Engineer: The target is a MazF family transcriptional regulator from Bacillota: MYNQGDIVLIPVPFSDLTNRKQRPVLIISNDDYNKITEDIVVVAITSQLRDLDYSVVIEGTNLEEGTLKTTSAVRADKVYTLSKNIVRKKFGRVNAEVIHDIQSKLNALKRGTRGSEL

The starting design is an 85-residue minibinder: DFEDDYKEGETPEERAQRLAYKMQKYLLGKLGLKAVDSADAEALFKNFNALEDNEAKILATFSPEEIEEYSKAAEYFWMYFFGAQ

Modelled complex:
């Protein structure tokens, strides 16, 4: 069972689209979607703390389940739709504040300059 | 190559830490780079980030088997990072 806010390990395509690398991701799709579909919508987690304009920084205190060794970032600009069947492991779960912050970053990413004048 | 390497009394997190370090040294060496010679968290992060900084070169020059080893190294690093049990 996968829920919004779960941190899971999943193979994500490399830039060559042929090979895959195991990466932690945050499940952003809601619980109703996750129950009904074979897919989840996720955003990538990274240990690199640069290029953070569309990221939410997380620390161990941001987890309601599990632990982190150090600060990491959830990349709202790295979005994937992936099958639940390829999830390798569940690491934990972020709190609701992280989810709200990611939603804000996703909204900022999607806000178009074409519509901003209306 | 690294899947059956287990030491008596080692926790899953300790195993992930040791294997991440071992694989990072190996892979950075194949790139002609020197790994930070430690398995502590800071060293593992620096070595992993160095691999990611060279990912384009890895994809362009490594064999399919070596690319799979890179994927496995990432797996052990993340298992350590999240304190896998």
């Amino acid at each position: 069972m996968y829920n919004q806010g779960d941190i899971v390990l999943i193979p994500v395509p490399f830039s060559d689209l042929t090979n895959r690398k195991q990466r932690p991701v945050l499940i952003i799709s809601n619980d109703d979607y996750n129950k009904i579909t074979e897919d989840i919508v996720v955003v990538a987690i990274t240990s690199q703390l640069r290029d953070l304009d569309y990221s939410v920084v997380i620390e161990g205190t941001n987890l309601e389940e599990g632990t982190l060794k150090t600060t990491s970032a959830v990349r709202a600009d790295k979005v994937y739709t992936l099958s639940k069947n390829i999830v390798r492991k569940k690491f934990g779960r972020v709190n609701a504040e992280v989810i709200h912050d990611i939603q804000s970053k996703l909204n900022a990413l999607k806000r178009g300059t074409r519509g901003s004048e209306l | 190559d690294f899947e059956d390497d287990y030491k008596e009394g080692e926790t899953p997190e300790e195993r992930a830490q040791r294997l991440a370090y071992k694989m990072q040294k190996y892979l950075l060496g194949k790139l002609g780079l020197k790994a930070v010679d430690s398995a502590d968290a800071e060293a593992l992060f620096k070595n992993f980030n160095a691999l990611e900084d060279n990912e384009a070169k890895i994809l362009a020059t490594f064999s399919p088997e070596e690319i799979e080893e890179y994927s496995k190294a990432a797996e052990y690093f993340w298992m350590y990072f999240f304190g896998a049990q």

Where do they meet?

Analyst: Every structure and binding outcome here comes from computation, with nothing measured. The binder lays helices 2 and 3 across the target's strands and loops. The site includes a hydrophobic patch around the target's I7, P24, L68 and F91, a polar stretch around S47, Q48 and T70, and a loop bearing F14. Basic target residues, including K21, R50, K69 and R88, pair with the binder's acidic side chains.

Engineer: Is binding preserved, improved or reduced following Y80D?

Analyst: Reduced, by prediction. The binder's Y80, in helix 3, rests against target K69. Aspartate replaces that contact with a salt bridge to the same lysine. The pairing looks attractive, so the contacts alone don't explain the decline. The starting design stays.

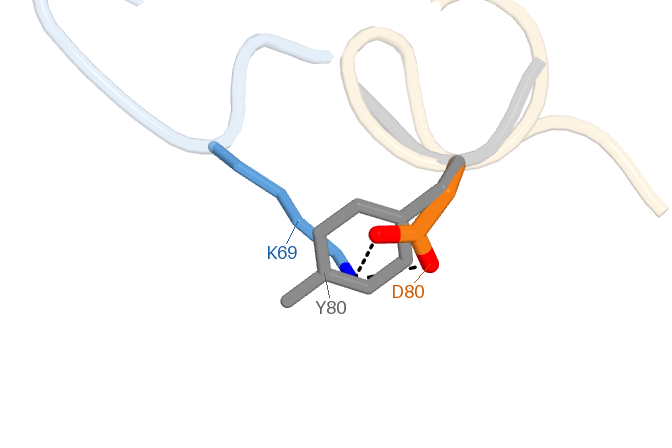
Y80D beside target K69, with the old side chain in gray, the new one in orange and the target in blue. Only one of the repeated predictions is pictured each time, with dashes for its possible hydrogen bonds; some don't hold up in repeat predictions, and the text doesn't count them.

Engineer: Is E55G an improvement over the best design so far?

Analyst: No, it is predicted to be a large step backward. From helix 2, E55 touches target F14 and forms a salt bridge with K21. With glycine, the binder cannot be placed reliably on the target. Losing both contacts probably matters, and glycine may also destabilize the helix.

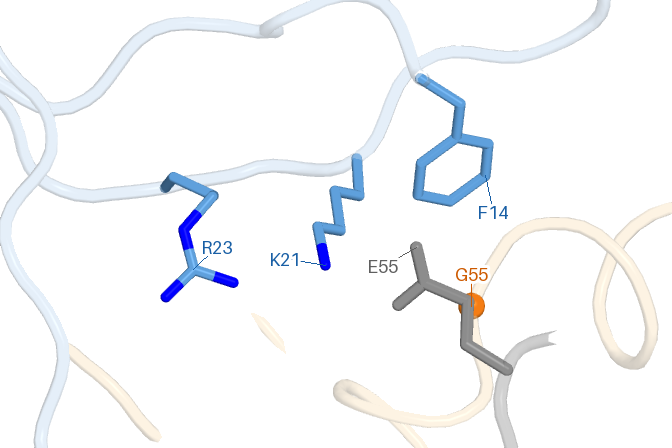
E55G with target F14, K21 and R23.

Engineer: Give a verdict on F82T: tighter, looser or the same?

Analyst: Much looser, as modelled. F82 in helix 3 sits among target I7, P24, I45, L68 and F91. Threonine keeps only F91, while adding a backbone hydrogen bond to target T67. It is probably too small and polar to cover this hydrophobic patch.

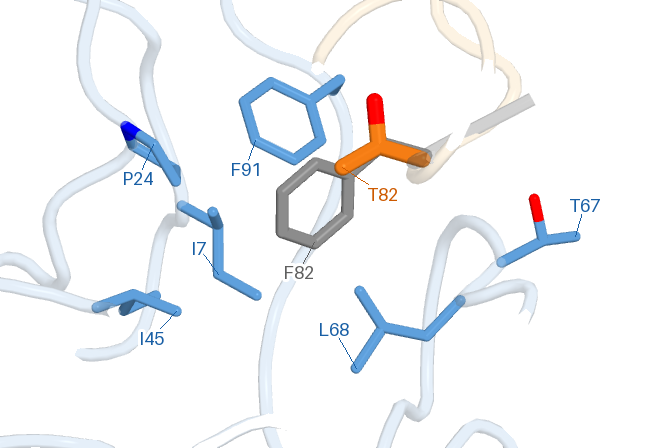
F82T among target I7, P24, I45, T67, L68 and F91.

Engineer: Does binding get worse or better with N49Q?

Analyst: Most likely neither, according to the prediction. N49 in helix 2 hydrogen-bonds to target S47. The longer glutamine lies against that serine and bonds to its backbone, so an amide seems to serve at either length. The substitution is not carried forward.

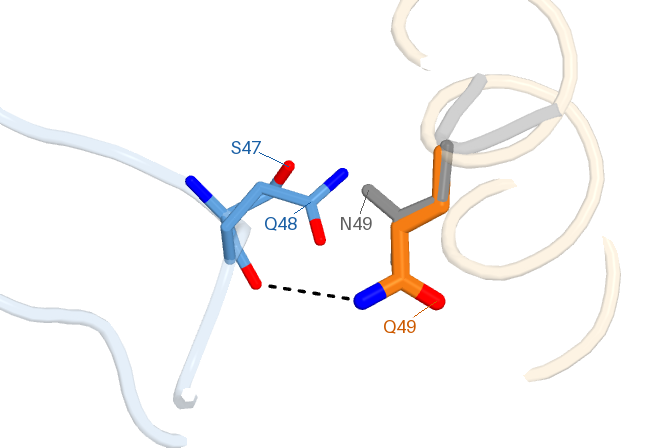
N49Q beside target S47 and Q48.

Engineer: Is the Y80E design predicted to bind more strongly?

Analyst: No, it is predicted to bind more weakly. Like aspartate, glutamate trades the ring's contact with target K69 for a salt bridge, this time adding a backbone hydrogen bond. Both acids fare worse than tyrosine, which suggests that aspartate's short reach is not the problem.

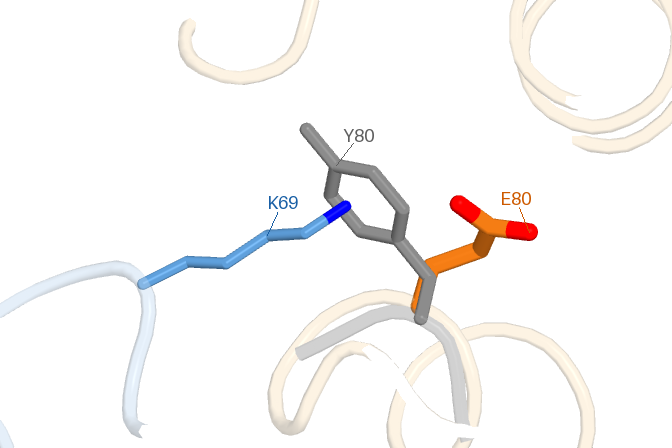
Y80E beside target K69.

Engineer: Would you expect F81Q to loosen the binder's hold?

Analyst: No, the predicted hold becomes far tighter. F81 in helix 3 lies against target L68, T70 and S72. Glutamine preserves the backbone-to-backbone hydrogen bond with target K69 and stays against T70, now bonding to both its side chain and its backbone. An amide plausibly suits this polar edge because it satisfies groups that a phenyl ring can only cover. F81Q is kept, giving the best design so far.

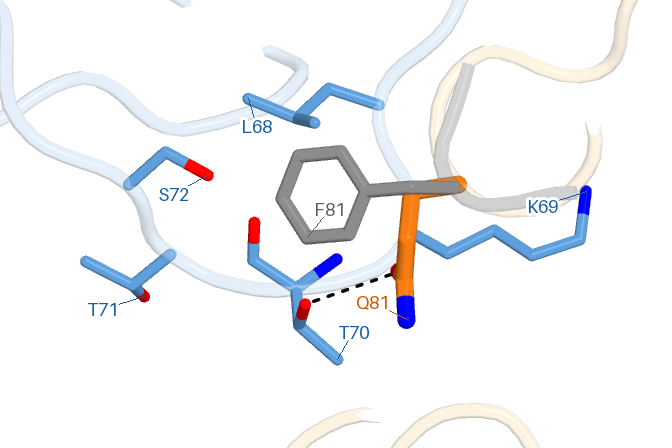
F81Q with target L68, K69, T70, T71 and S72.

Engineer: On that background, does F77Y preserve, improve or reduce binding?

Analyst: Predicted binding is preserved. Either ring at this helix 3 position leans on target S47, and the added hydroxyl finds no hydrogen-bond partner on the target. Nearby contacts with target Q48 rearrange without a net benefit, so F77 stays.

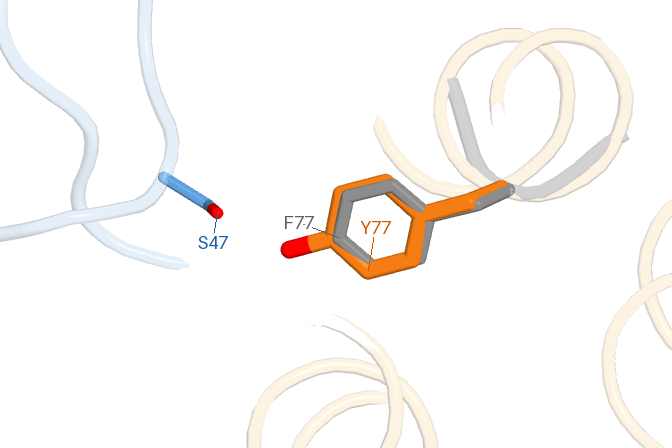
F77Y beside target S47.

Engineer: Does E13D improve on the best design so far?

Analyst: No, it is computed to be on par. The acid in helix 1 forms a salt bridge with target K69 before and after shortening. The flexible lysine can presumably accommodate either length.

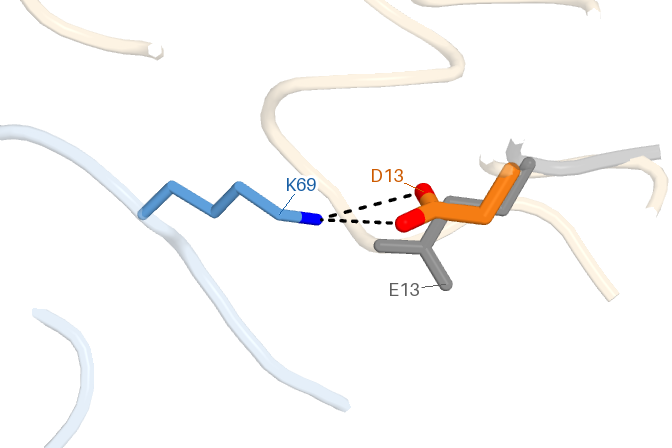
E13D beside target K69.

Engineer: What is the verdict on A74D: tighter, looser or the same?

Analyst: Looser, in the prediction. A74 in helix 3 fits against target K21. Aspartate instead bonds to the backbone of target Q22 and forms a salt bridge with R23. Meanwhile the binder's E52 switches from target K21 to R23, and its F45 and N49 lose some packing. The larger, charged side chain may disturb its neighbors more than its new bonds repay.

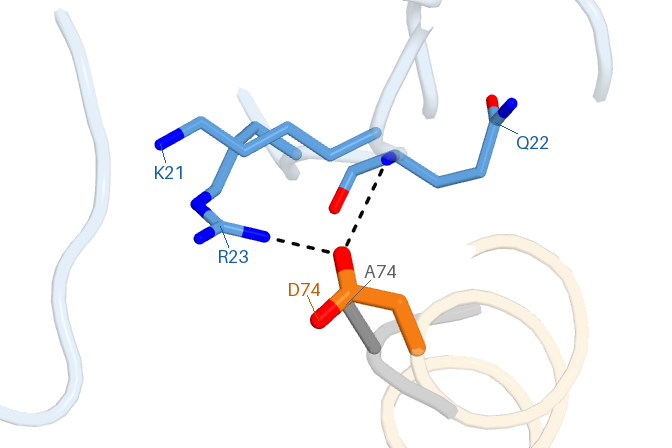
A74D with target K21, Q22 and R23.

Engineer: Does N49Y make binding worse or better?

Analyst: Far worse, the prediction says. In the best design so far, N49 hydrogen-bonds to target S47 and Q48 and nestles against both. Tyrosine retains contact with S47 and a backbone bond to Q48, but the side-chain hydrogen bonds disappear. A bulky ring seems a poor substitute for an amide in this polar spot.

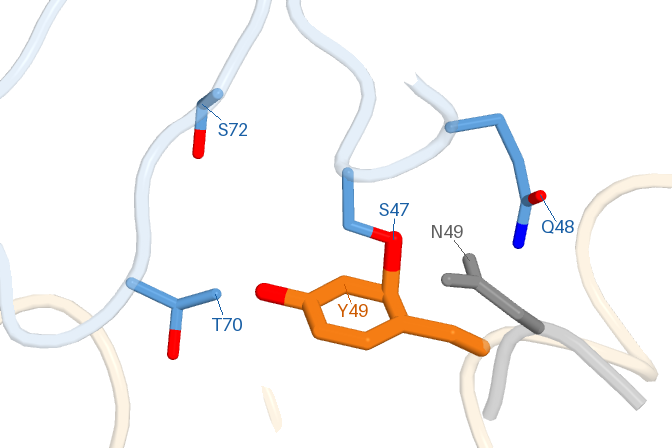
N49Y with target S47, Q48, T70 and S72.

Engineer: Is W78I predicted to strengthen binding?

Analyst: No, modelled binding is weaker. W78 in helix 3 spans target P24, T46, S47 and F91. Isoleucine keeps P24 and F91 and picks up L9, but no longer reaches T46 or S47. Hydrophobicity alone appears insufficient, and the broad indole probably helps by linking the hydrophobic patch to the polar stretch.

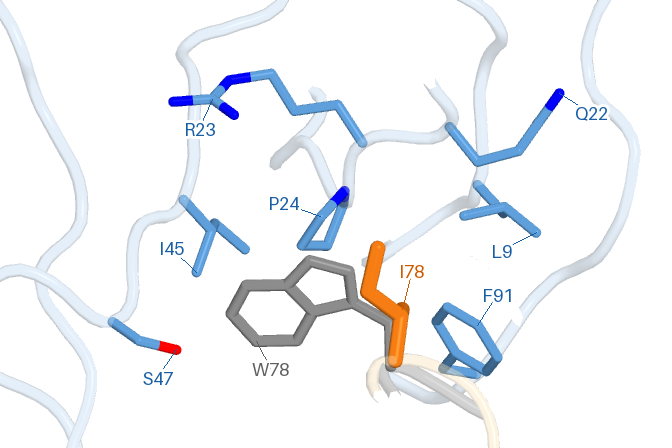
W78I with target residues including L9, P24, S47 and F91.

Engineer: Would you expect G83Q to loosen the hold?

Analyst: Yes, it is expected to loosen. G83, in the loop after helix 3, only grazes target T67 and K69. Glutamine settles against T67 and hydrogen-bonds to it, so the contacts don't account for the loss. The loop may need a backbone shape that glycine adopts more easily.

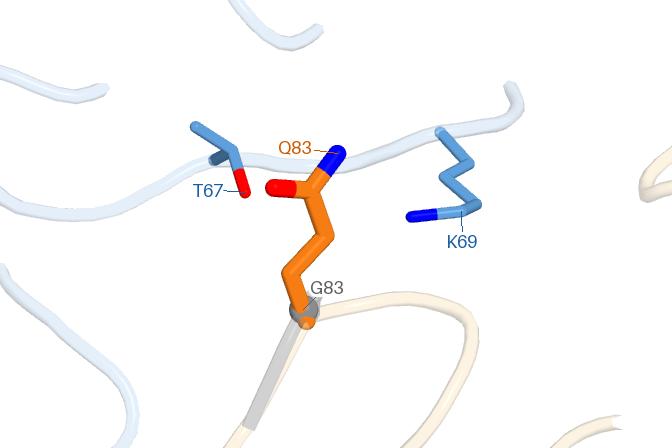
G83Q near target T67 and K69.

Engineer: Following Y80G, is binding preserved, improved or reduced?

Analyst: Preserved, as computed. Glycine gives up nearly all of the tyrosine's contact with target K69, and the binder's Q81 loses part of its contact with target T70. The ring thus looks dispensable. The earlier acids may suffer from their charge, although those designs also lack F81Q. Y80 stays.

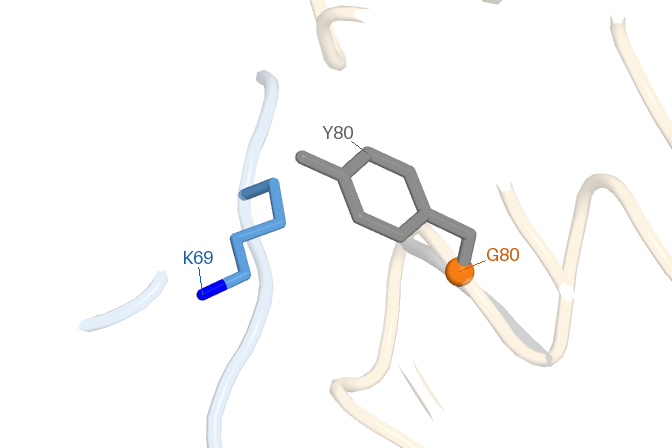
Y80G beside target K69.

Engineer: Is Q81R an improvement over the best design so far?

Analyst: No, it is a predicted step backward. Glutamine concentrates its side-chain bonds on target T70. Arginine still bonds to T70 and extends to target S47, T71 and S72, but the binder's A41 and F45 lose packing, and its N49 loses a hydrogen bond to S47. The longer, charged side chain may unsettle helix 2, so more contacts at one position need not help the whole interface.

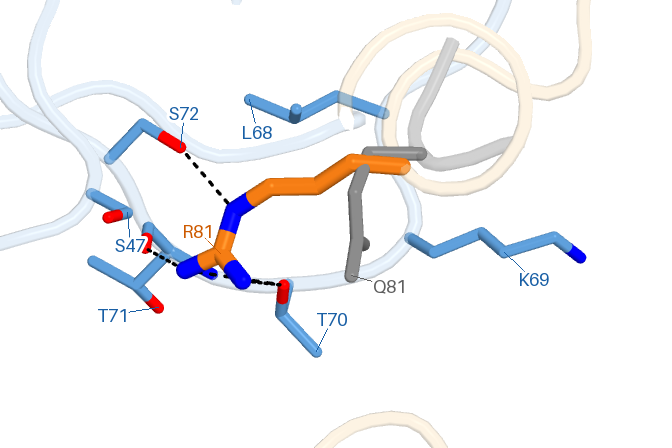
Q81R with target S47 and the stretch from L68 to S72.

Engineer: Give a verdict on I67K: tighter, looser or the same?

Analyst: About the same, by prediction. I67 in helix 3 touches target N19. Lysine keeps that contact and adds a salt bridge to target D16 and a hydrogen bond to T18. The cost of ordering a flexible side chain and displacing water may cancel those gains. I67 stays.

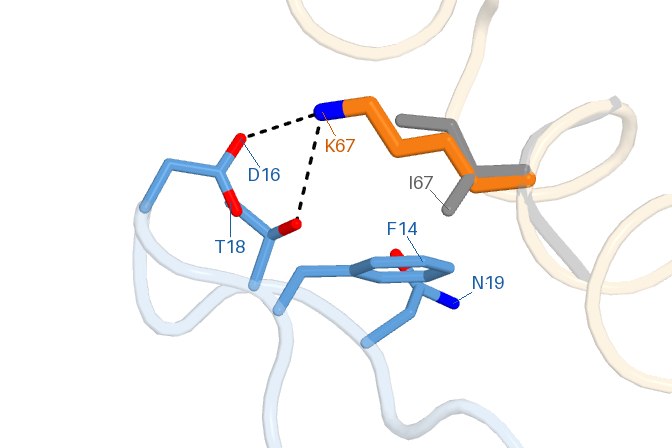
I67K with target F14, D16, T18 and N19.

Engineer: Does binding get worse or better with N49L?

Analyst: Much worse, as predicted. No dependable binding arrangement emerges, so leucine's contacts are unknown. It is close to asparagine in size, yet its side chain cannot hydrogen-bond to target S47 or Q48. With glutamine tolerated and tyrosine strongly disfavored, this points to the amide as the important feature.

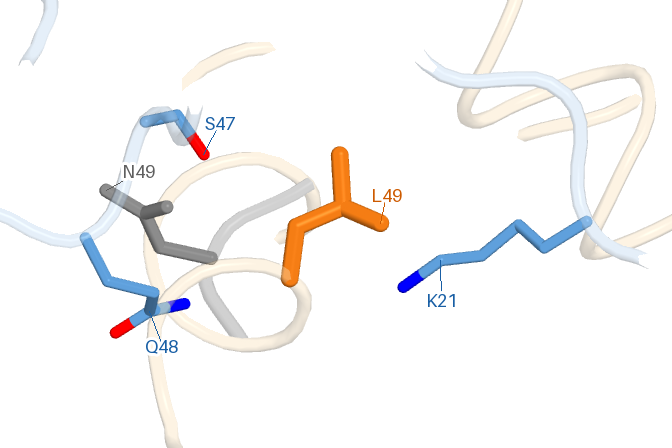
N49L laid onto the earlier design's pose, with target K21, S47 and Q48.

Engineer: Is the K72E design predicted to bind more strongly?

Analyst: No, the prediction is comparable. The binder's K72, in helix 3, sits near the similarly charged target R88. Glutamate removes that possible repulsion but makes no lasting target contact. The charge here seems to matter little, and K72 stays.

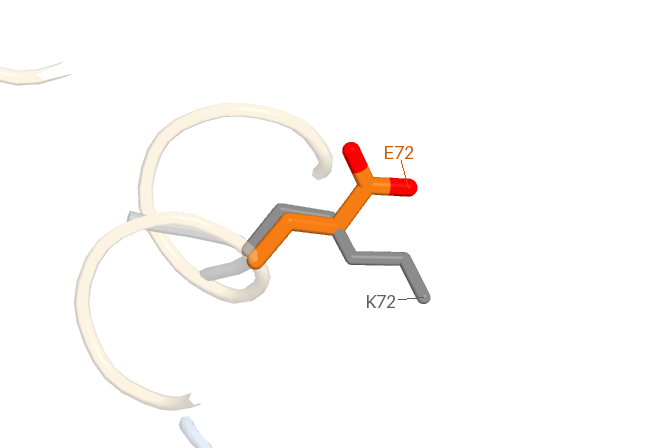
K72E, with no target residue close enough to be drawn.

Engineer: Would E42H be expected to loosen the hold?

Analyst: No, the modelled hold is essentially unchanged. Glutamate and histidine both just brush target T70 from helix 2, which suggests that this position is peripheral. E42 stays.

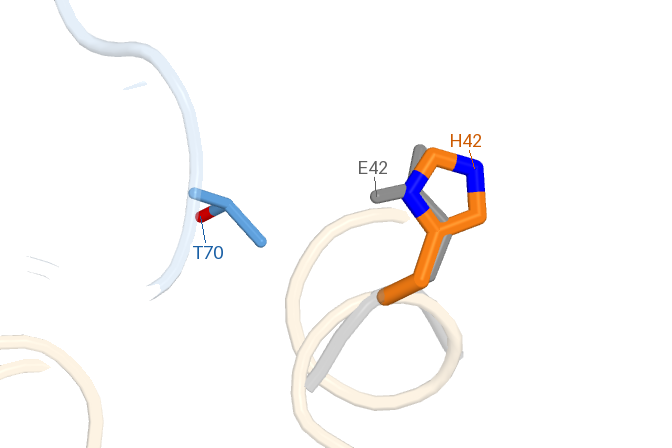
E42H near target T70.

Engineer: Is binding preserved, improved or reduced following F45K?

Analyst: Improved, in the prediction. F45 in helix 2 lies against target S47, L49 and T70. Lysine lets go of L49, keeps the other contacts and hydrogen-bonds to the backbone of target T71. Its carbon chain plausibly supplies packing while its amino group satisfies a backbone carbonyl. Target Q48 also gains a hydrogen bond from the binder's D53 and loses one from N49. F45K is kept.

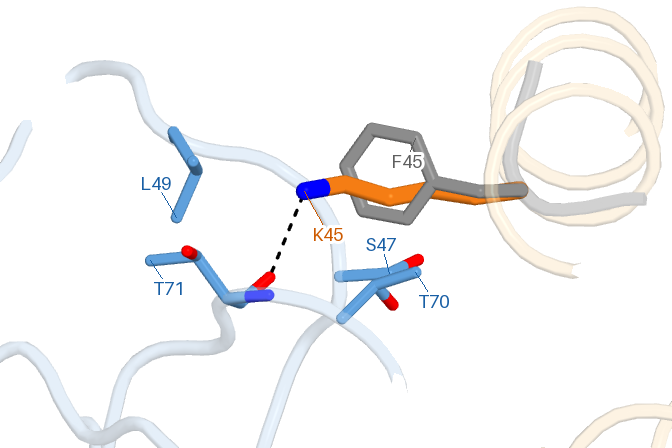
F45K with target S47, L49, T70 and T71.

Engineer: Which design is best overall?

Analyst: F45K+F81Q, which is predicted to bind far better than the start and has a confidently modelled interface. Its sequence is: DFEDDYKEGETPEERAQRLAYKMQKYLLGKLGLKAVDSADAEALKKNFNALEDNEAKILATFSPEEIEEYSKAAEYFWMYQFGAQ

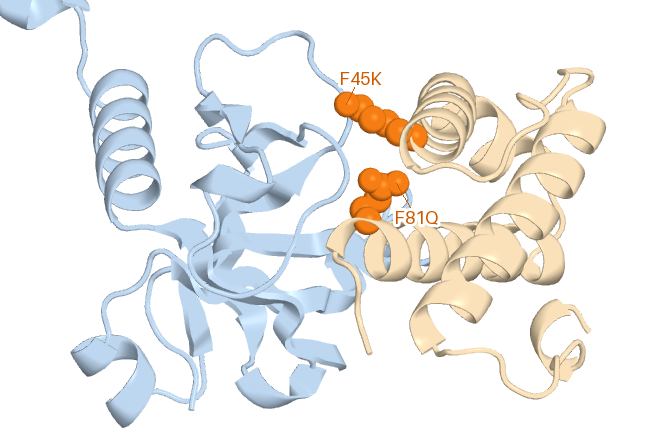
The whole final complex, with the target in pale blue, the binder in pale orange and the binder's K45 and Q81 side chains as orange spheres.

Engineer: What does this target want from a binder?

Analyst: The predictions favor large aromatic side chains over the hydrophobic patch and hydrogen-bonding ones along the polar edge. The binder's W78 and F82 cover the region around target P24 and F91. Near target T70 and T71, glutamine at binder position 81 and lysine at 45 each outperform phenylalanine. Binder position 49 favors an amide facing target S47 and Q48, and E55 supplies both a charge partner for target K21 and packing against F14.

On the binder, the predictions argue against shrinking W78 or F82, stripping away the E55 side chain, or putting leucine or tyrosine at 49. They also disfavor aspartate at 74, either acid at 80, arginine in place of Q81 and glutamine in place of G83, even though each makes new polar contacts. Positions 13, 42, 67, 72 and 77 tolerate the substitutions tried without benefiting from them. A new salt bridge or hydrogen bond is best judged together with what it displaces.